The target is a bacterial DUF1330 domain-containing protein, and the binder is a nanobody. Both chains are numbered sequentially, without an antibody numbering scheme.

Target: MGVIMRIIQQFDPAYEREFMALEKQFDALEKQRPDYPKGKRMQPISGGEPAHSLIWQYEFPDLETAYQTLNFFSGDDGHEDLFRQQVAFIRLVKIEFYKSLDF

Starting design: EVQLVESGGGQVETGGSLRLSCQASGSLDDINLLAWFRQRPGKEREFVATIMRLFDRITYGSSVKGRFTISRDNAKSTVYLQMNSLKPEDTAVYYCYAVTDVGYSWGQGTQVTVSS

Backbone model:
Amino acid sequence: MGVIMRIIQQFDPAYEREFMALEKQFDALEKQRPDYPKGKRMQPISGGEPAHSLIWQYEFPDLETAYQTLNFFSGDDGHEDLFRQQVAFIRLVKIEFYKSLDF
Amino acid sequence: EVQLVESGGGQVETGGSLRLSCQASGSLDDINLLAWFRQRPGKEREFVATIMRLFDRITYGSSVKGRFTISRDNAKSTVYLQMNSLKPEDTAVYYCYAVTDVGYSWGQGTQVTVSS
């Protein structure tokens, strides 16, 4: 049974260009490193989240692995450097976990 | 809306220490990200330190790493910034910042002045 982790961040709309430039750098870092999950990035078209949101999601084999990945991010210098720059633009953050249903 | 009140600012000589406090109006368990920022004279607001609620992830700005320590006391709904080995370039208004799953808040700031 897989677990989808979804990280939802609302950013200040006045800084959308800056926020997205940082997200491109996060994406590049993830693609260069075999030890990083290659999450999917999405913006809402409709639904419960406003348009000025960035959603990153990835499916892990279980919840423990998802938690270990969050701990891993906090120890990585490249990830921390980008996060330091991004914090000022974050206006809301949610982390959600979903069970993948096997029908 | 979470309200944030900073305190502990003041004047101190180079090499000295100060501890800033940021008291939140509600439980820290409702705050996903707590951070300190500062605004030096003539500069834009810059990142100092953060604690994320999930796993107590702590991140420091490169200019303060090793000198400043962020911490929290959930019972007092308070976040601290211990500032050691202070330098004149640390002179700034220090702001507490909180992000929840419904919004964000800035404190009103506390002045730190480091004299030669």

All structures here are computed, and every change in binding reflects a model's assessment of the interface rather than a measurement.

The nanobody's CDR3 lies along target residues 90 to 94, mostly a strand, with binder T100 pairing backbone to backbone with target V93. CDR1 and framework residues F37 and F47 cover the target helix bearing F83, R84 and V87, while CDR2 reaches toward target L70 and S74. Each variant is made from, and compared with, the best design so far, called the reference.

Q: Binder V99 in CDR3 rests against target I90, R91, L92 and V93. What does V99L do to the predicted strength of the complex?

A: It weakens it greatly, and the model finds no reliable placement for the binder. Leucine is longer and less suited to extended backbone than valine, so it may fit poorly against the strand. The reference stays.

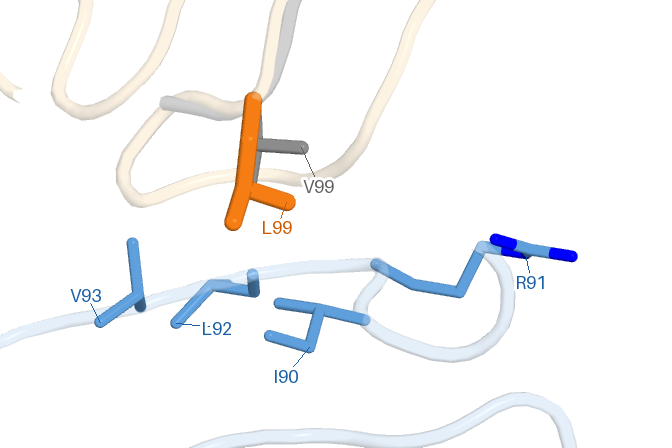
V99L, overlaid on the earlier pose beside target I90 to V93, with the old side chain gray, the new one orange and target residues blue. In every panel, a dashed line is a polar contact in that particular model; the text counts only contacts that most of the models share.

Q: Binder Y104 in CDR3 lies against target R91. How does predicted affinity change with Y104R?

A: It falls sharply, leaving no trustworthy pose. An aromatic ring can lie flat against arginine, whereas another positive charge could repel it. The substitution is dropped.

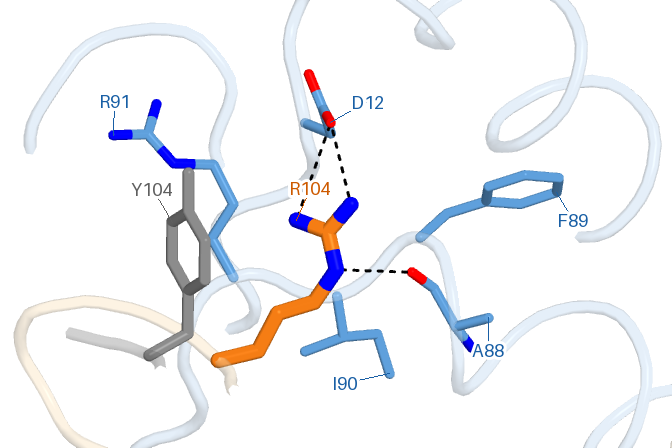
Y104R with target D12, A88, F89, I90 and R91.

Q: Binder L54 touches target L70, D101 touches target K94, and G103 grazes target R91 and L92. Do L54S, D101N and G103S together damage modelled binding?

A: They do, badly, and the binder's position becomes uncertain. Losing a hydrophobic side chain, neutralizing a charge near lysine or constraining a flexible glycine could each contribute. None is kept.

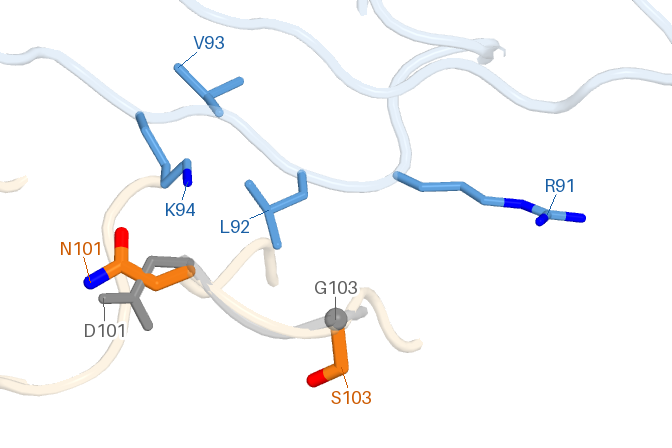
D101N and G103S with target R91, L92, V93 and K94.

Q: Binder A35 only brushes target V87, D56 has no consistent partner, and V102 grazes target L92. Is the A35V, D56S, V102Y variant predicted to bind more strongly?

A: Yes, it appears to bind more strongly, and it becomes the reference. V35 now packs against target V87, while S56 still lacks a consistent partner and Y102 remains marginal. Filling a small hydrophobic gap is a plausible reason, though the three substitutions are not tested apart.

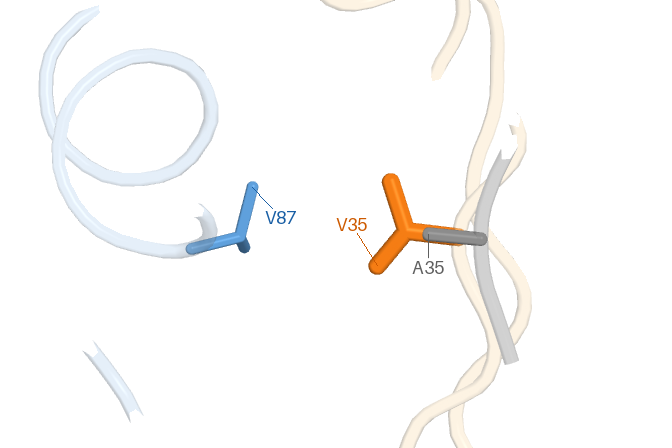
A35V with target V87.

Q: Binder R57 hydrogen-bonds to target H79 and the F73 backbone and touches target S74 and F83, while D101 meets target K94. Would you expect R57I with D101E to loosen the hold?

A: No, the predicted hold tightens greatly, and both are carried forward. I57 gives up the hydrogen bonds but stays against target S74 and F83, and E101 still meets K94. Binder L33 gains target I90, and binder M52 and L54 reach target V93, which V99 leaves. A compact hydrophobic residue may suit the F83 surface better than arginine, but glutamate's longer reach could also matter.

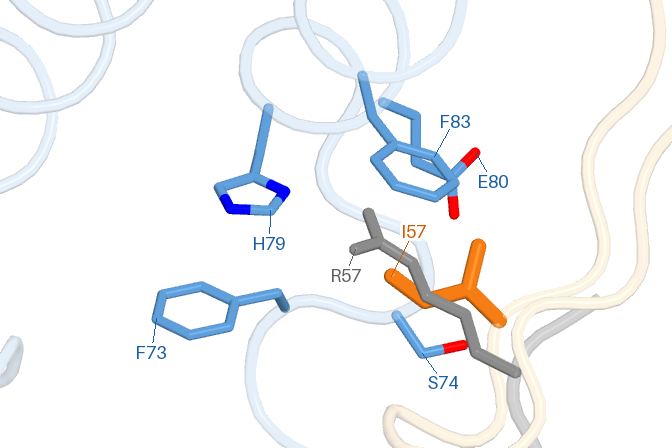
R57I with target F73, S74, H79, E80 and F83.

Q: Binder L54 now sits against target V93 and I95, and Y97 hydrogen-bonds to target R91 and the I90 backbone. What do L54W and Y97M do to the complex's predicted strength?

A: They weaken it severely, and no dependable pose emerges. Methionine lacks tyrosine's hydrogen-bonding hydroxyl, and tryptophan may crowd the strand. Both are discarded.

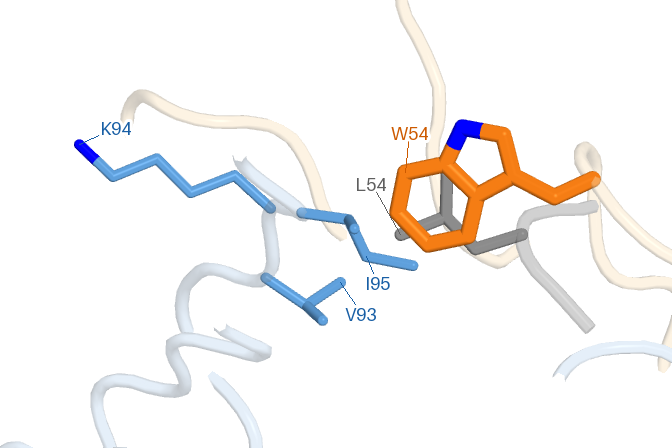
L54W, overlaid on the earlier pose beside target V93, K94 and I95.

Q: Binder N32 hydrogen-bonds to the backbone of target V93, E101 touches target K94, and Y104 lies against target R91. What happens to predicted affinity with N32F, E101D and Y104D?

A: It drops steeply, with no credible placement. Phenylalanine's side chain cannot make asparagine's hydrogen bond, and aspartate removes the ring at 104. Those seem likelier causes than D101, which the starting design already had. The reference stands.

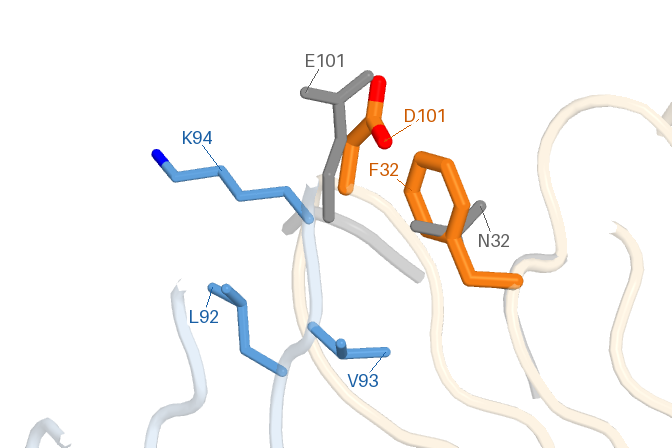
N32F and E101D, overlaid on the earlier pose beside target L92, V93 and K94.

Q: In the current reference, binder S56 hydrogen-bonds to target N71, I57 contacts target S74 and F83, and Y97 bonds to target I90 and R91. Do S56N, I57V and Y97K harm predicted binding?

A: They do; it suffers heavily, and the variant is set aside. N56 has no stable partner, V57 loses target F83, and K97 keeps the I90 backbone bond but not the bond to R91. Binder M52 also leaves target F83 and V93. New contacts, including a salt bridge from binder K65 to target E80, apparently cannot offset these losses.

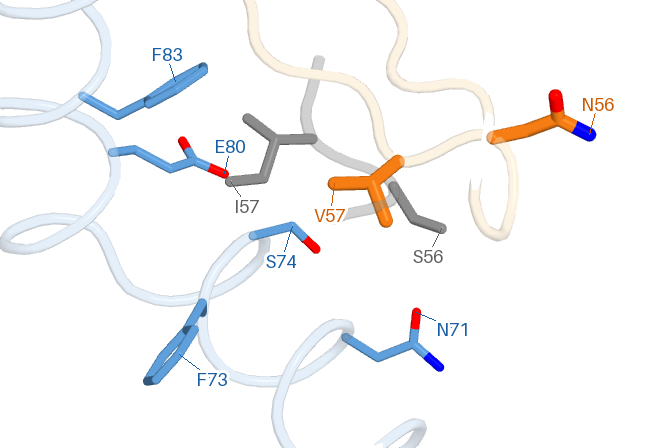
I57V and S56N with target N71, F73, S74, E80 and F83.

Q: Binder S56 bonds to target N71, and G103 skims target R91 and L92. Is the S56D, G103L variant predicted to bind more strongly?

A: No, it appears to bind far more weakly and cannot be placed reliably. Earlier designs docked with D56, so suspicion falls more on leucine, which may crowd or distort CDR3. Neither is retained.

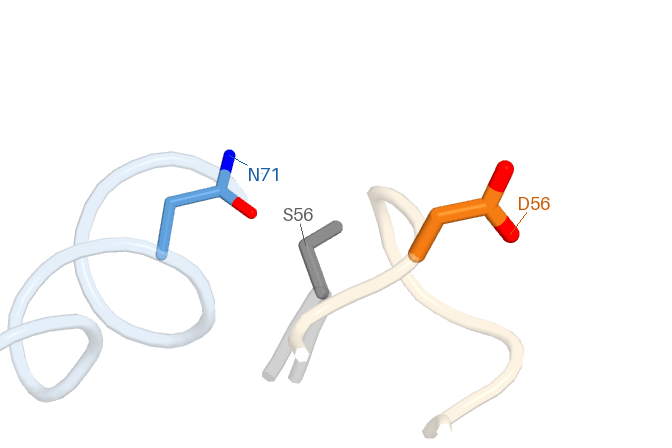
S56D, overlaid on the earlier pose beside target N71.

Q: Binder N32 bonds to the target V93 backbone, E101 meets target K94, and G103 has only glancing contact with the strand. Would you expect N32R, E101Y and G103E to loosen the hold?

A: Yes, the modelled hold loosens greatly, and the pose is unresolved. Arginine may be too long for the backbone bond, tyrosine removes a charge complementary to K94, and glutamate replaces a flexible glycine. Their effects cannot be separated, and the reference stays.

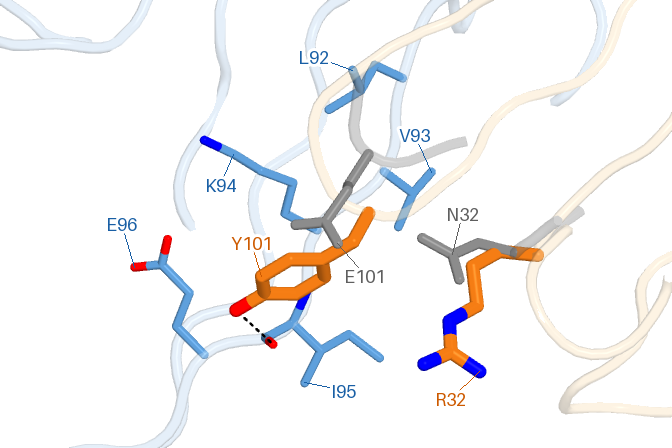
E101Y and N32R with target L92, V93, K94, I95 and E96.

Q: Binder T50 touches target F83, S56 bonds to target N71, and Y102 brushes target L92. What do T50S, S56D and Y102I do to the predicted strength of the complex?

A: They weaken it considerably and are dropped. S50 hardly reaches F83, D56 loses the N71 bond, and I102 remains peripheral. Binder M52 and L54 leave target V93, and L33 leaves target I90, although other CDR2 contacts form. Losing threonine's methyl group and serine's hydrogen bond may shift CDR2 unfavorably.

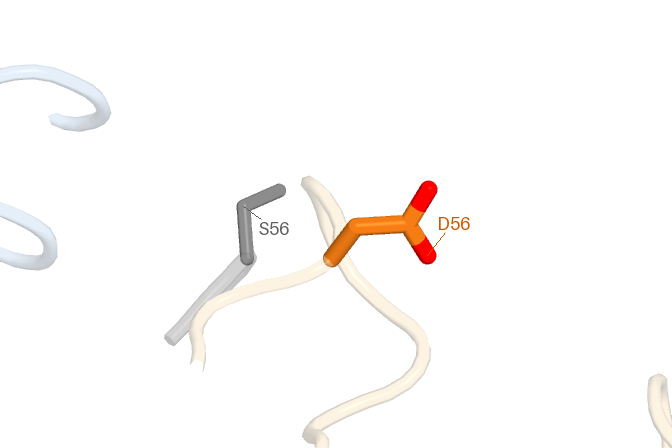
S56D, with the old binder overlaid on the new pose and no target residue near enough to draw.

Q: Binder L33 in CDR1 contacts target F83, V87 and I90. How does predicted affinity respond to L33I?

A: It rises, making this the new reference. I33 trades those partners for target V93. Binder M52 moves from V93 to target V87, F55 reaches target F83, and Y104 gains a backbone-to-backbone hydrogen bond with target R91, while V99 loses touch with R91. Branching nearer the backbone seems to let neighboring residues settle better, and here a single substitution accounts for the gain.

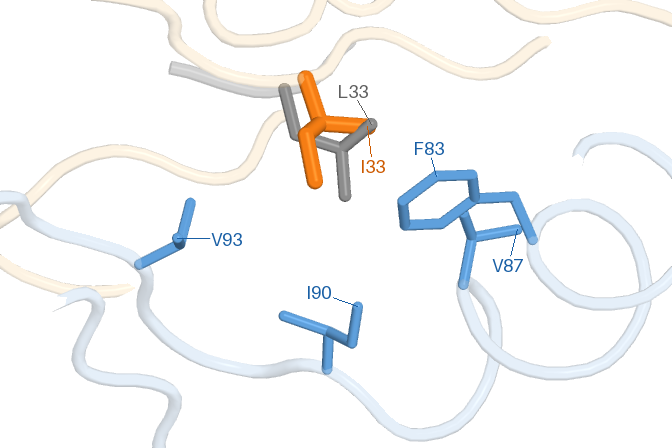
L33I with target F83, V87, I90 and V93.

Q: Binder T59 lies against target E80 and R84 and hydrogen-bonds to R84. Does T59H damage computed binding?

A: It does, substantially, so threonine stays. H59 bonds to E80 but loses R84. Binder I33 slips from target V93 to F83, M52 loses target V87, and F55 loses F83. The larger ring probably displaces the binder along this helix, undoing packing gained with L33I.

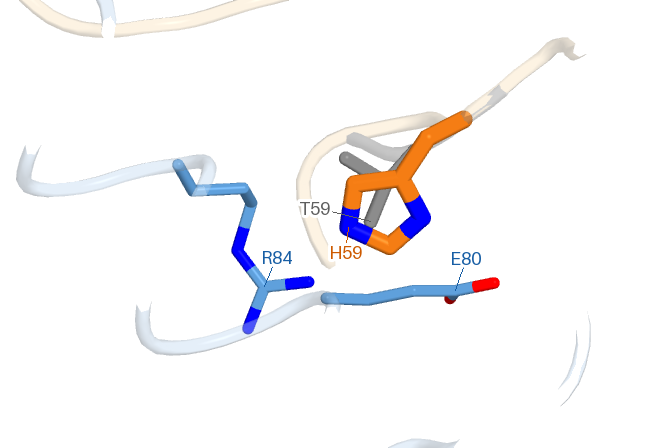
T59H with target E80 and R84.

Q: Binder F55 rests on target I7, L70 and F83, and Y97 bonds to target I90 and R91. Is the F55P, Y97V variant predicted to bind more strongly?

A: No, it appears far weaker, with no convincing pose. Proline removes a broad hydrophobic ring and may bend CDR2, while valine's side chain cannot hydrogen-bond. Neither goes forward.

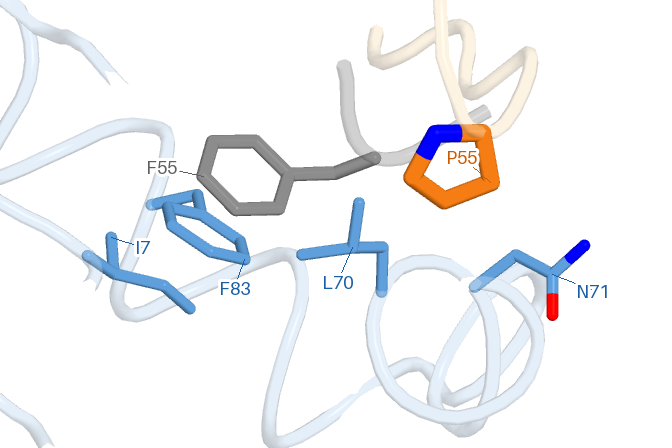
F55P, overlaid on the earlier pose beside target I7, L70, N71 and F83.

Q: Binder V35 meets target V87, and I57 touches target S74, E80 and F83. Would you expect V35A with I57A to loosen the hold?

A: Yes, the predicted hold loosens markedly, and the reference is unchanged. Neither alanine keeps a consistent target contact. Binder F55 loses target I7 and F83, and M52 loses V87, despite some new packing elsewhere. The shortened side chains probably leave gaps against the helix.

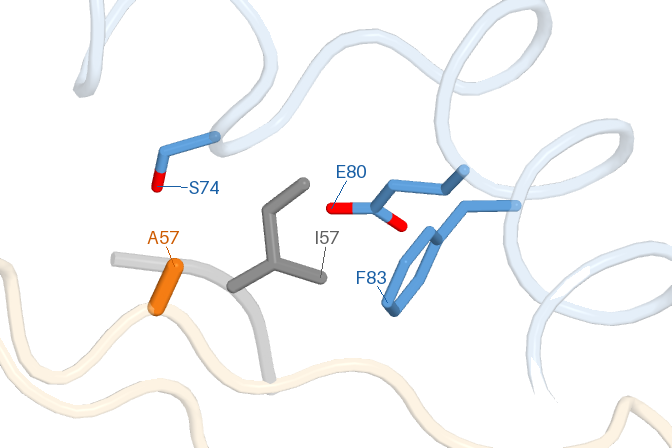
I57A with target S74, E80 and F83.

Q: Binder I33 contacts target V93, the S56 backbone now bonds to target S74, and Y104 lies against target R91 and pairs with its backbone. What do I33V, S56Y and Y104N do to the complex's predicted strength?

A: They weaken it greatly, leaving no reliable pose. Valine may fall short of V93, tyrosine may crowd CDR2, and asparagine removes the ring beside R91. All are dropped.

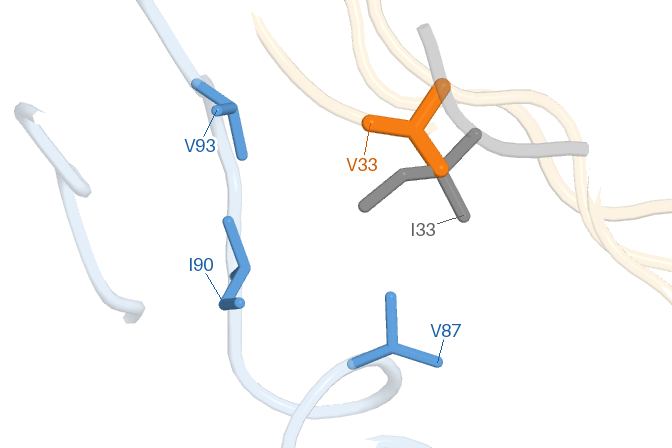
I33V with target V87, I90 and V93.

The best design overall is the L33I variant, which also carries A35V, D56S, R57I, D101E and V102Y. It has a confidently modelled interface and is predicted to bind far better than the start.

Final design: EVQLVESGGGQVETGGSLRLSCQASGSLDDINILVWFRQRPGKEREFVATIMRLFSIITYGSSVKGRFTISRDNAKSTVYLQMNSLKPEDTAVYYCYAVTEYGYSWGQGTQVTVSS

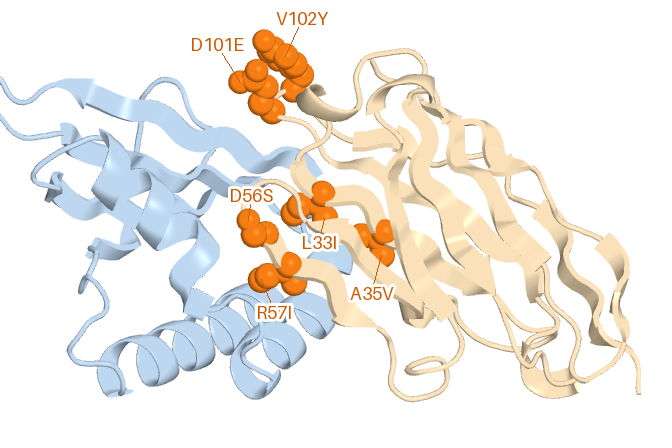
The final complex, with the target pale blue, the binder pale orange and side chains that differ from the start as orange spheres.

Along the target's I90 to K94 stretch, the predictions favor hydrogen bonding and close shape fit. Binder N32 and Y97 supply polar side chains to the target backbone, T100 and Y104 pair backbone to backbone, and compact V99 packs alongside. Target R91 appears to prefer an aromatic neighbor at binder 104, and target K94 an acidic one at 101.

Over target F83, V87 and V93, the predictions favor medium-sized hydrophobic side chains: binder I33, V35, M52, L54 and I57. Binder F55 extends this patch to target I7 and L70, framework F37 and F47 cover the helix, and small, polar T59 suits target E80 and R84.

The clearest things to avoid are leucine at binder 99, arginine at 104 and histidine at 59, each tested alone. Replacing N32, Y97 or G103, or shrinking I57, is also disfavored in the predictions, though only ever in combination with other substitutions.